# Reshaping a minibinder against a CMP/dCMP-type deaminase

An arginine stands out on the target, a CMP/dCMP-type deaminase domain-containing protein, as a positive charge on a helix that also carries glutamates, an aspartate and a patch of alanines. An 80-residue minibinder is modelled against this helix and a neighbouring strand. Every binding verdict here, like every structure, comes from a prediction of the interface and not from measurement.

Target sequence: MSLTSDQKLALIAAAEEGVRHAYTEHQSPDDFRIGAAVLTEKGHIFSSGQYRSDSGSLTLHAEQCALAHASAHGEYGIVALAVTWNEKAASKSEGESIYPCHMCKQLLWESHLHSGLDMEILIVEKGEVLEQIHLQKLVGDYTWPK

Starting binder: GIDFSKLDPEVRKYLTPEIRELLEQAAREALEEYRRGSENSLWVLNFAKAYRKLKANSDLSEAEIRRLSINFAQLAAEQQ

This is the structural model for those sequences.
Amino acid sequence: MSLTSDQKLALIAAAEEGVRHAYTEHQSPDDFRIGAAVLTEKGHIFSSGQYRSDSGSLTLHAEQCALAHASAHGEYGIVALAVTWNEKAASKSEGESIYPCHMCKQLLWESHLHSGLDMEILIVEKGEVLEQIHLQKLVGDYTWPK
Amino acid sequence: GIDFSKLDPEVRKYLTPEIRELLEQAAREALEEYRRGSENSLWVLNFAKAYRKLKANSDLSEAEIRRLSINFAQLAAEQQ
Repeated sequence: MSLTSDQKLALIAAAEEGVRHAYTEHQSPDDFRIGAAVLTEKGHIFSSGQYRSDSGSLTLHAEQCALAHASAHGEYGIVALAVTWNEKAASKSEGESIYPCHMCKQLLWESHLHSGLDMEILIVEKGEVLEQIHLQKLVGDYTWPK
Repeated sequence: GIDFSKLDPEVRKYLTPEIRELLEQAAREALEEYRRGSENSLWVLNFAKAYRKLKANSDLSEAEIRRLSINFAQLAAEQQ
């Protein structure tokens, strides 16, 4: 049920690999990149970077892509998600900006409802965990009146 | 052993003979632990063993160790 130290380290490293693979609008080293990785109940890790679009609203978030990566392998039960970014991330100026956006939280919540798993969310910067919180607490604290 | 020719070129630059030997040891230990029964996948086990050996026995930075270990783990798990 709880993450081991090995699983946390692997998940962090996988999310960082997602940053390296992110598809950005200019494909430049200086572009803003977010990566994510999910650990499934089968002990497998699937990572992705975001898929950015010049059209804005067509951008696929790293969290969404990591979930989709796992589902492409037939794996839907998620026990943990890690999110990280490169130093070019513009959103670090606000505390609330380090968490998944409302759309991503909705998808994670739907995954939880399907699987019954209360996944852990790890927010990572430069290899260090800034925040580790269960999805149910995150959703209850920030998004939905109870 | 592990066929390192398929490793991402960006991380192959770290493969000294000493680093290669550490990673081959990590692969053997990961497979052995997996066969004894583990809740962790081969991928996670290969990552963890590589990470710890590189941290204890190499001059690579923490970030370099994480990157090499994750790329190695993917490769090793596919080959085992």

Each mutant is made from the best binder so far, the incumbent, and compared with it. All mutations are in the binder.

## 1. Asn46Leu

What happens when leucine replaces Asn46 in binder helix 3?

Result: The mutant ranks better and becomes the incumbent. Neither residue makes steady contact with the target, and binder Arg66 stops packing against target Glu16, so the contacts do not explain the gain. Leucine may simply suit the helix better.

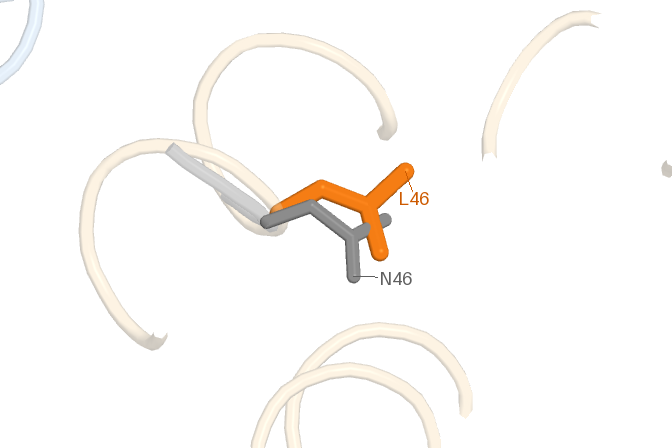
Asn46Leu, with the old side chain gray and the new one orange; target residues, blue in close-ups, are too distant to appear. In every panel, a dashed line is a polar contact in that particular model; the text goes by what most predictions agree on, which may be fewer bonds.

## 2. Asp8Pro

How does proline fare in place of Asp8, in a binder loop?

Result: It ranks worse, and Asp8 stays. Neither side chain has a lasting contact with the target, so the cause may lie in the loop itself, which loses a charge and gains a backbone constraint.

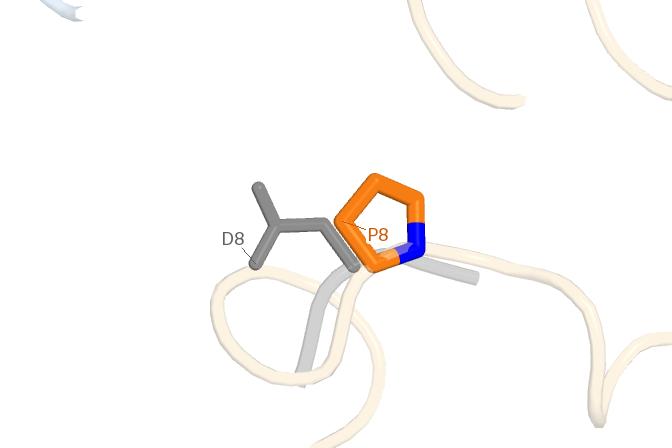
Asp8Pro, with no target residue near enough to draw.

## 3. Arg67Val

What does valine do in place of Arg67 in binder helix 4?

Result: The mutant is predicted to bind more tightly and takes over as incumbent. Arg67 forms a salt bridge with target Glu17 but presses its positive charge against target Arg20. Valine gives up that bridge and rests against Arg20 without the repulsion.

Binder Asp8 and Glu10 now form salt bridges with target Arg20, and binder Arg66 again packs against target Glu16. Removing the competing charge probably frees the target's arginine to pair with acidic partners.

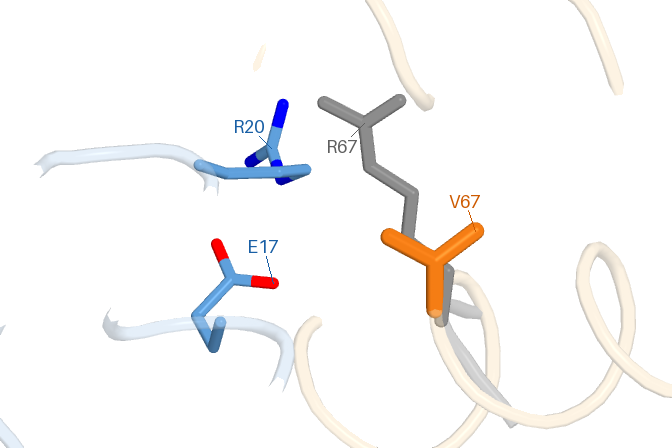
Arg67Val beside target Glu17 and Arg20.

## 4. Arg66Asn

Can asparagine stand in for Arg66 in binder helix 4?

Result: The mutant scores far below the incumbent and is dropped. Arginine lies against target Ala13 and Glu16 and forms a salt bridge with the latter. Asparagine still touches Ala13 but offers Glu16 only a hydrogen bond, suggesting that a long, positive side chain matters here.

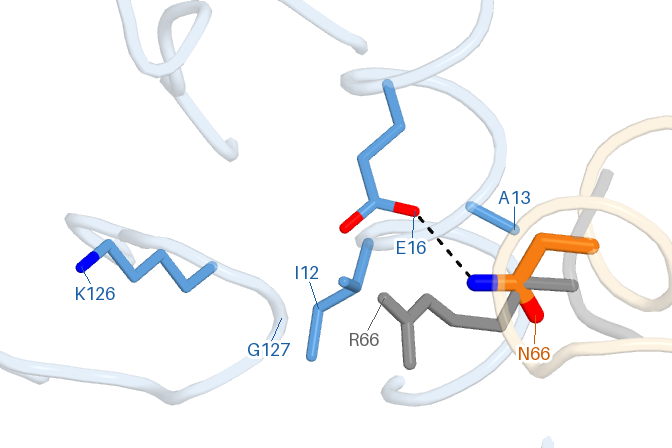
Arg66Asn with target Ile12, Ala13 and Glu16.

## 5. Asp8Pro

How does proline at loop position 8 fare now that the binder carries Val67?

Result: It ranks far worse and is not kept. In this incumbent, Asp8 has a salt bridge with target Arg20, while proline makes no steady contact. Losing the bridge plausibly explains the heavier penalty, even though the mutation also removes a like charge near target Glu17.

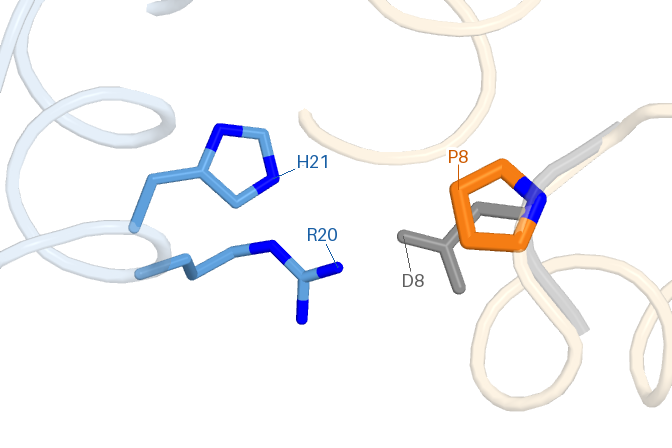
Asp8Pro near target Arg20 and His21.

## 6. Arg52Lys

Does it matter whether arginine or lysine occupies position 52 in binder helix 3?

Result: Lysine is predicted to be tolerated, with about the same rank, and the incumbent stays. Both positive side chains form a salt bridge with target Asp6.

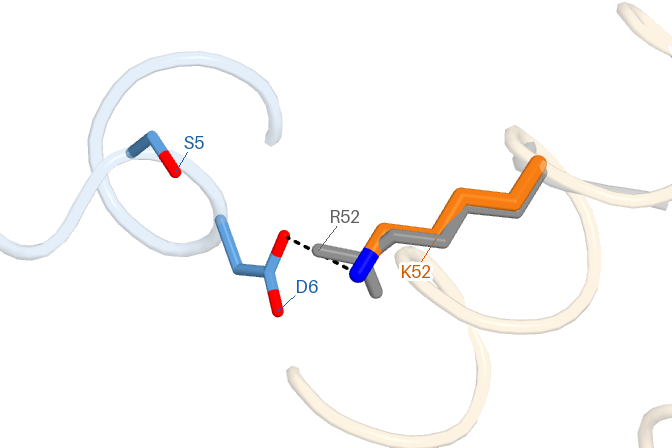
Arg52Lys beside target Ser5 and Asp6.

## 7. Asp8Ser

What follows when a small, polar serine replaces Asp8 in the binder loop?

Result: The mutant is predicted to bind far more weakly and is set aside. The salt bridge to target Arg20 disappears with nothing in its place. Serine lacks proline's backbone constraint, so this points to the value of the aspartate itself.

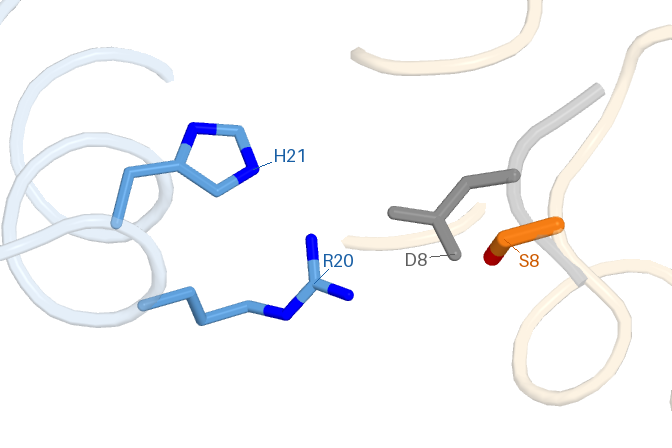
Asp8Ser near target Arg20 and His21.

## 8. Trp43Gln

What comes of exchanging Trp43, in binder helix 3, for glutamine?

Result: The mutant scores above the incumbent and replaces it. Tryptophan leans on Ile45 in the target's strand, whereas glutamine hydrogen-bonds to that residue's backbone. Either the new bond or the removal of a bulky ring could be responsible, and this mutant alone cannot separate them.

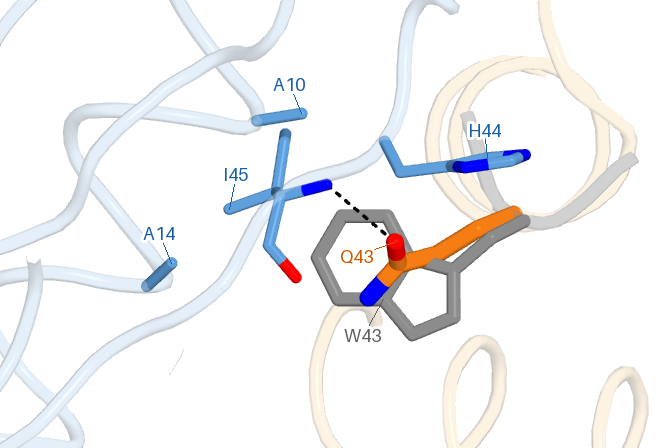
Trp43Gln with target Ala10, Ala14, His44 and Ile45.

## 9. Phe47Trp

How does a larger aromatic side chain do at Phe47 in binder helix 3?

Result: Tryptophan is predicted to be damaging, so phenylalanine remains. Phe47 covers target Leu9, Ala10 and Ala13, while tryptophan misses Ala13. Binder Arg66 also loses its packing against target Glu16, although binder Asn40 gains packing and a hydrogen bond with target Thr4. The larger ring may shift the binder on this nonpolar patch.

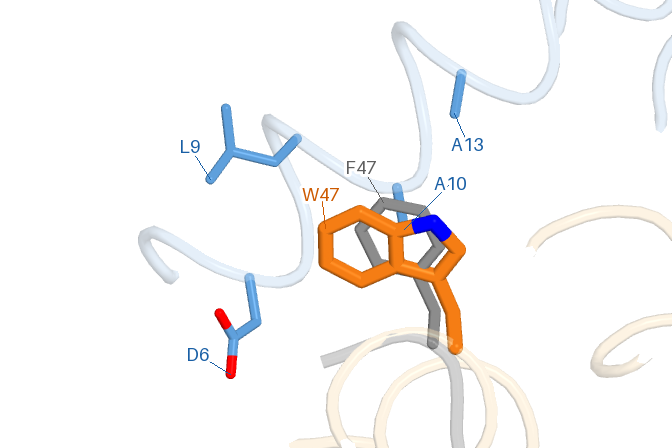
Phe47Trp with target Asp6, Leu9, Ala10 and Ala13.

## 10. Leu31Gln

What is the effect of glutamine in place of Leu31 in binder helix 2?

Result: The ranking is essentially unchanged, and Leu31 is retained. Neither residue steadily touches the target. A hydrogen bond appears between binder Asn40 and target Thr4, without evident benefit.

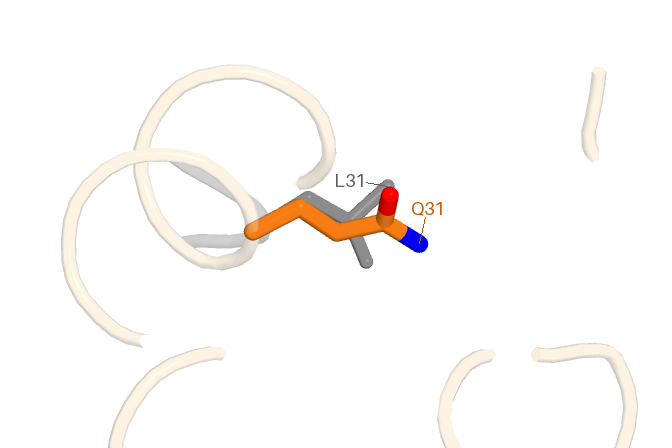
Leu31Gln, with no target residue close enough to show.

## 11. Arg52Tyr

Can an uncharged tyrosine take the place of Arg52 in binder helix 3?

Result: The mutant scores about level with the incumbent, which stays. A hydrogen bond to target Asp6 replaces the salt bridge, suggesting that a polar partner is enough for this aspartate.

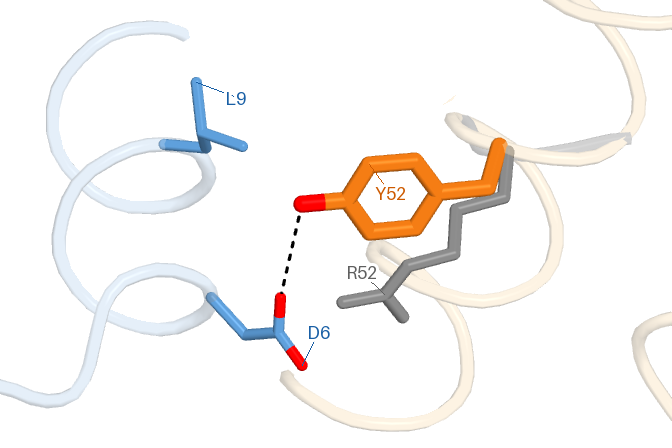
Arg52Tyr beside target Asp6 and Leu9.

## 12. Asp8Met

How does the binder loop respond to a long, nonpolar methionine at position 8?

Result: The mutant ranks worse and is discarded. Methionine only grazes target His21 and cannot replace the salt bridge with target Arg20. Packing is also lost between binder Arg66 and target Glu16, and between binder Ile70 and target Glu17, so the aspartate may help to seat helix 4.

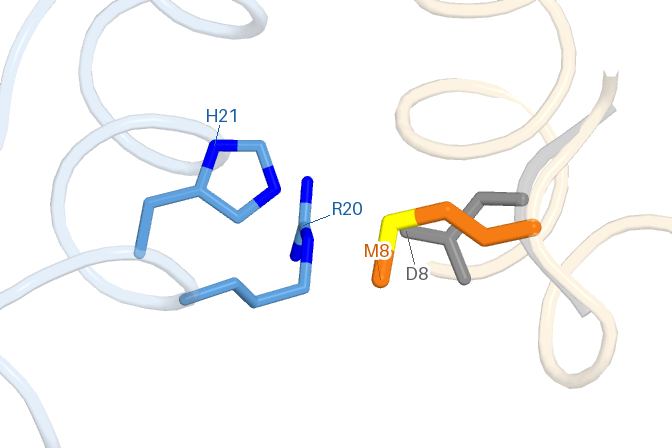
Asp8Met near target Arg20 and His21.

## 13. Ile70Arg

What happens when arginine replaces Ile70 in binder helix 4?

Result: Predicted binding is far weaker, and Ile70 stays. Both residues lie against target Ala13, Ala14 and Glu17, and arginine adds a salt bridge to Glu17 and a hydrogen bond to target Ser47.

However, binder Asp8 and Glu10 lose their bridges to target Arg20, and binder Asn71 loses its hydrogen bond to target Glu17. The disruption of this surrounding network appears to outweigh the local gains.

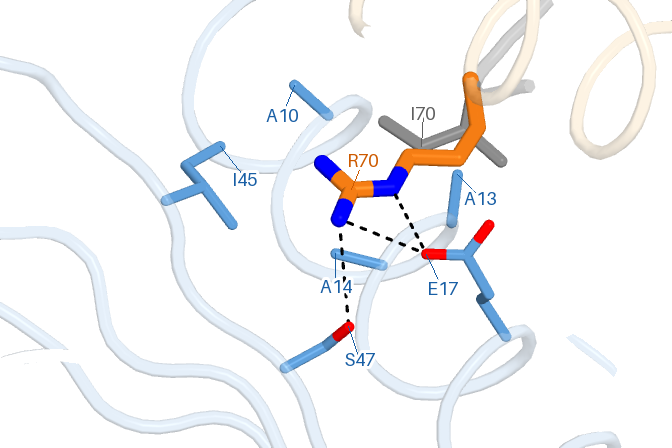
Ile70Arg with target Ala13, Ala14, Glu17 and Ser47.

## 14. Val44Leu

Does lengthening Val44 to leucine in binder helix 3 make a difference?

Result: The mutation is predicted to be neutral and is not carried forward. Either side chain sits against target Asp6 and Gln7, so there seems to be room for the extra carbon but no reward for it.

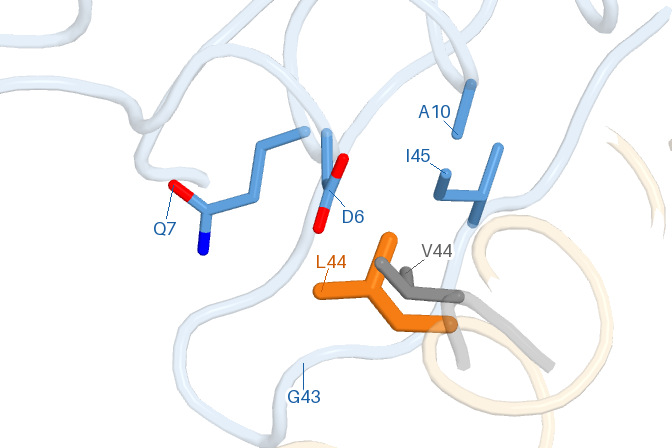
Val44Leu with target Asp6, Gln7 and Ala10.

## 15. Gln43Met

How does methionine compare with Gln43 in binder helix 3?

Result: The two rank about the same, and glutamine stays. Methionine trades the hydrogen bond to the backbone of target Ile45 for packing against that residue, which suggests the bond is dispensable.

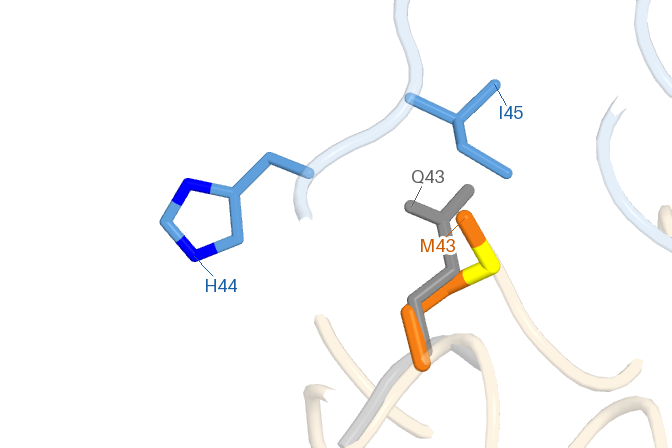
Gln43Met beside target His44 and Ile45.

## 16. Asn40Ser

What does shortening Asn40 to serine do in its binder loop?

Result: Serine is predicted to be tolerated without any gain, leaving the incumbent in place. Asparagine only brushes target Thr4, Asp6 and Gln7, and serine has no steady contact, so there is apparently little to lose.

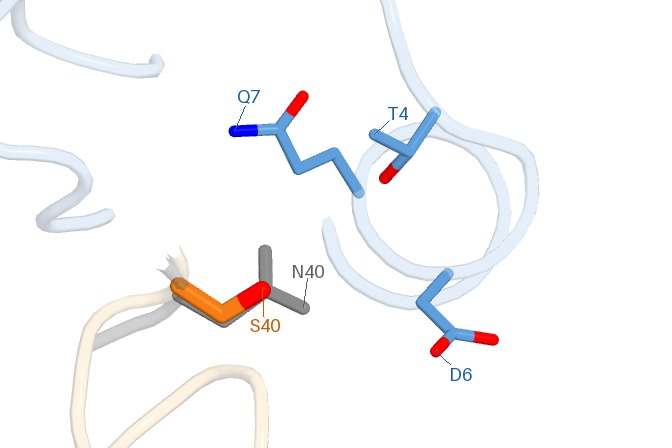
Asn40Ser near target Thr4, Asp6 and Gln7.

## 17. Gln43Ala

What if Gln43 in binder helix 3 is trimmed to alanine?

Result: The mutant ranks roughly even with the incumbent, which keeps Gln43. Alanine loses the hydrogen bond to target Ile45 and makes no lasting contact of its own. Since glutamine, methionine and alanine fare alike, the earlier gain here probably comes from removing tryptophan.

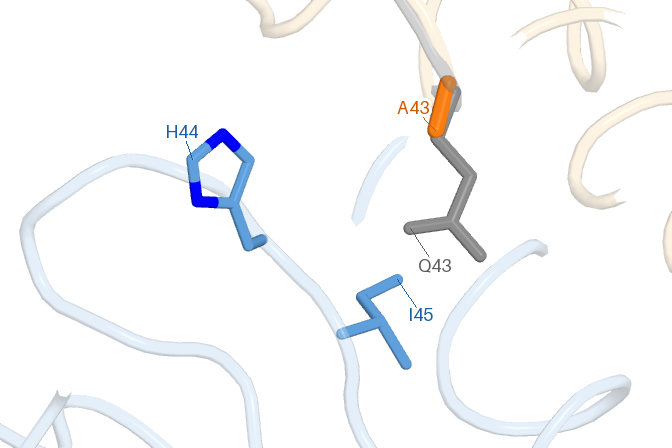
Gln43Ala beside target His44 and Ile45.

## 18. Arg66Glu

What does reversing the charge at position 66 in binder helix 4 do?

Result: The mutant scores below the incumbent and is not adopted. The packing and salt bridge with target Glu16 give way to neighbouring negative charges, which likely repel. New contacts from binder Glu39 and Asn40 to target Thr4 do not make up the difference.

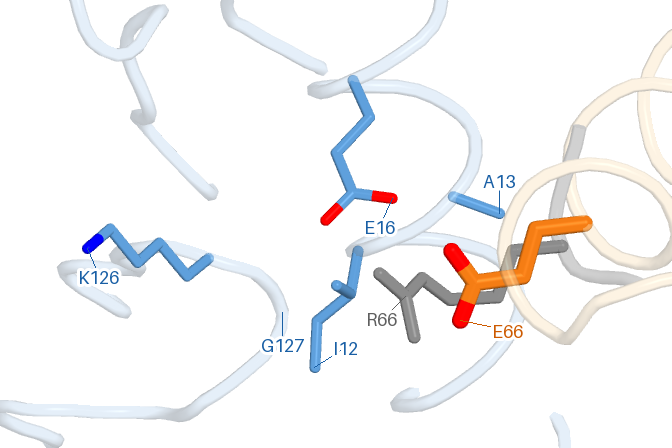
Arg66Glu with target Ile12, Ala13, Glu16 and Lys126.

## Which design comes out on top?

The best design is Asn46Leu + Arg67Val + Trp43Gln. It ranks far better than the starting binder, and its interface is predicted with confidence.

Final binder: GIDFSKLDPEVRKYLTPEIRELLEQAAREALEEYRRGSENSLQVLLFAKAYRKLKANSDLSEAEIRVLSINFAQLAAEQQ

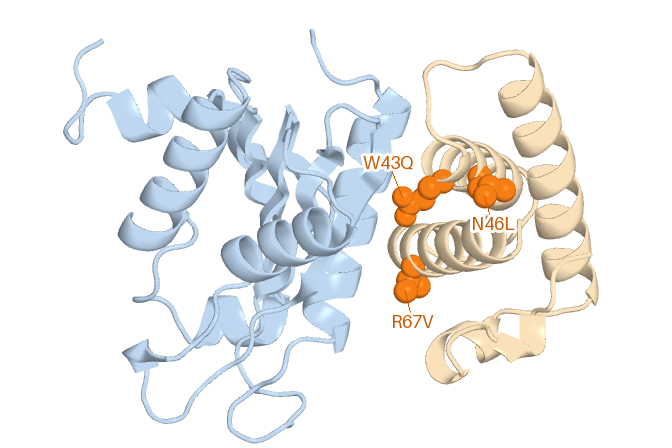
The whole final complex, with the target pale blue, the binder pale orange and the side chains that differ from the start as orange spheres.

## What does this target want from a binder?

The predictions favor matched charges around a nonpolar centre. Target Arg20 is best served by an uncharged neighbour such as valine at binder position 67 and by acidic partners at 8 and 10, of which only Asp8 is tested. Target Glu16 favors the long, positive binder Arg66.

On the target's alanine patch, the predictions prefer the hydrophobic binder residues Phe47 and Ile70. Near target Asp6 there is more latitude: binder position 44 takes valine or leucine, and 52 takes arginine, lysine or tyrosine. Binder Ser41, Ala48, Tyr51 and Asn71 meet target Gly43, Asp6, Leu9 and Glu17 respectively, but their alternatives are untested. Away from direct contact, leucine is favored over asparagine at binder position 46.

The predictions argue against tryptophan at binder positions 43 and 47, arginine at 67 and 70, and removing the charge of Asp8 or Arg66. A new contact is best judged together with whatever it displaces elsewhere in the interface.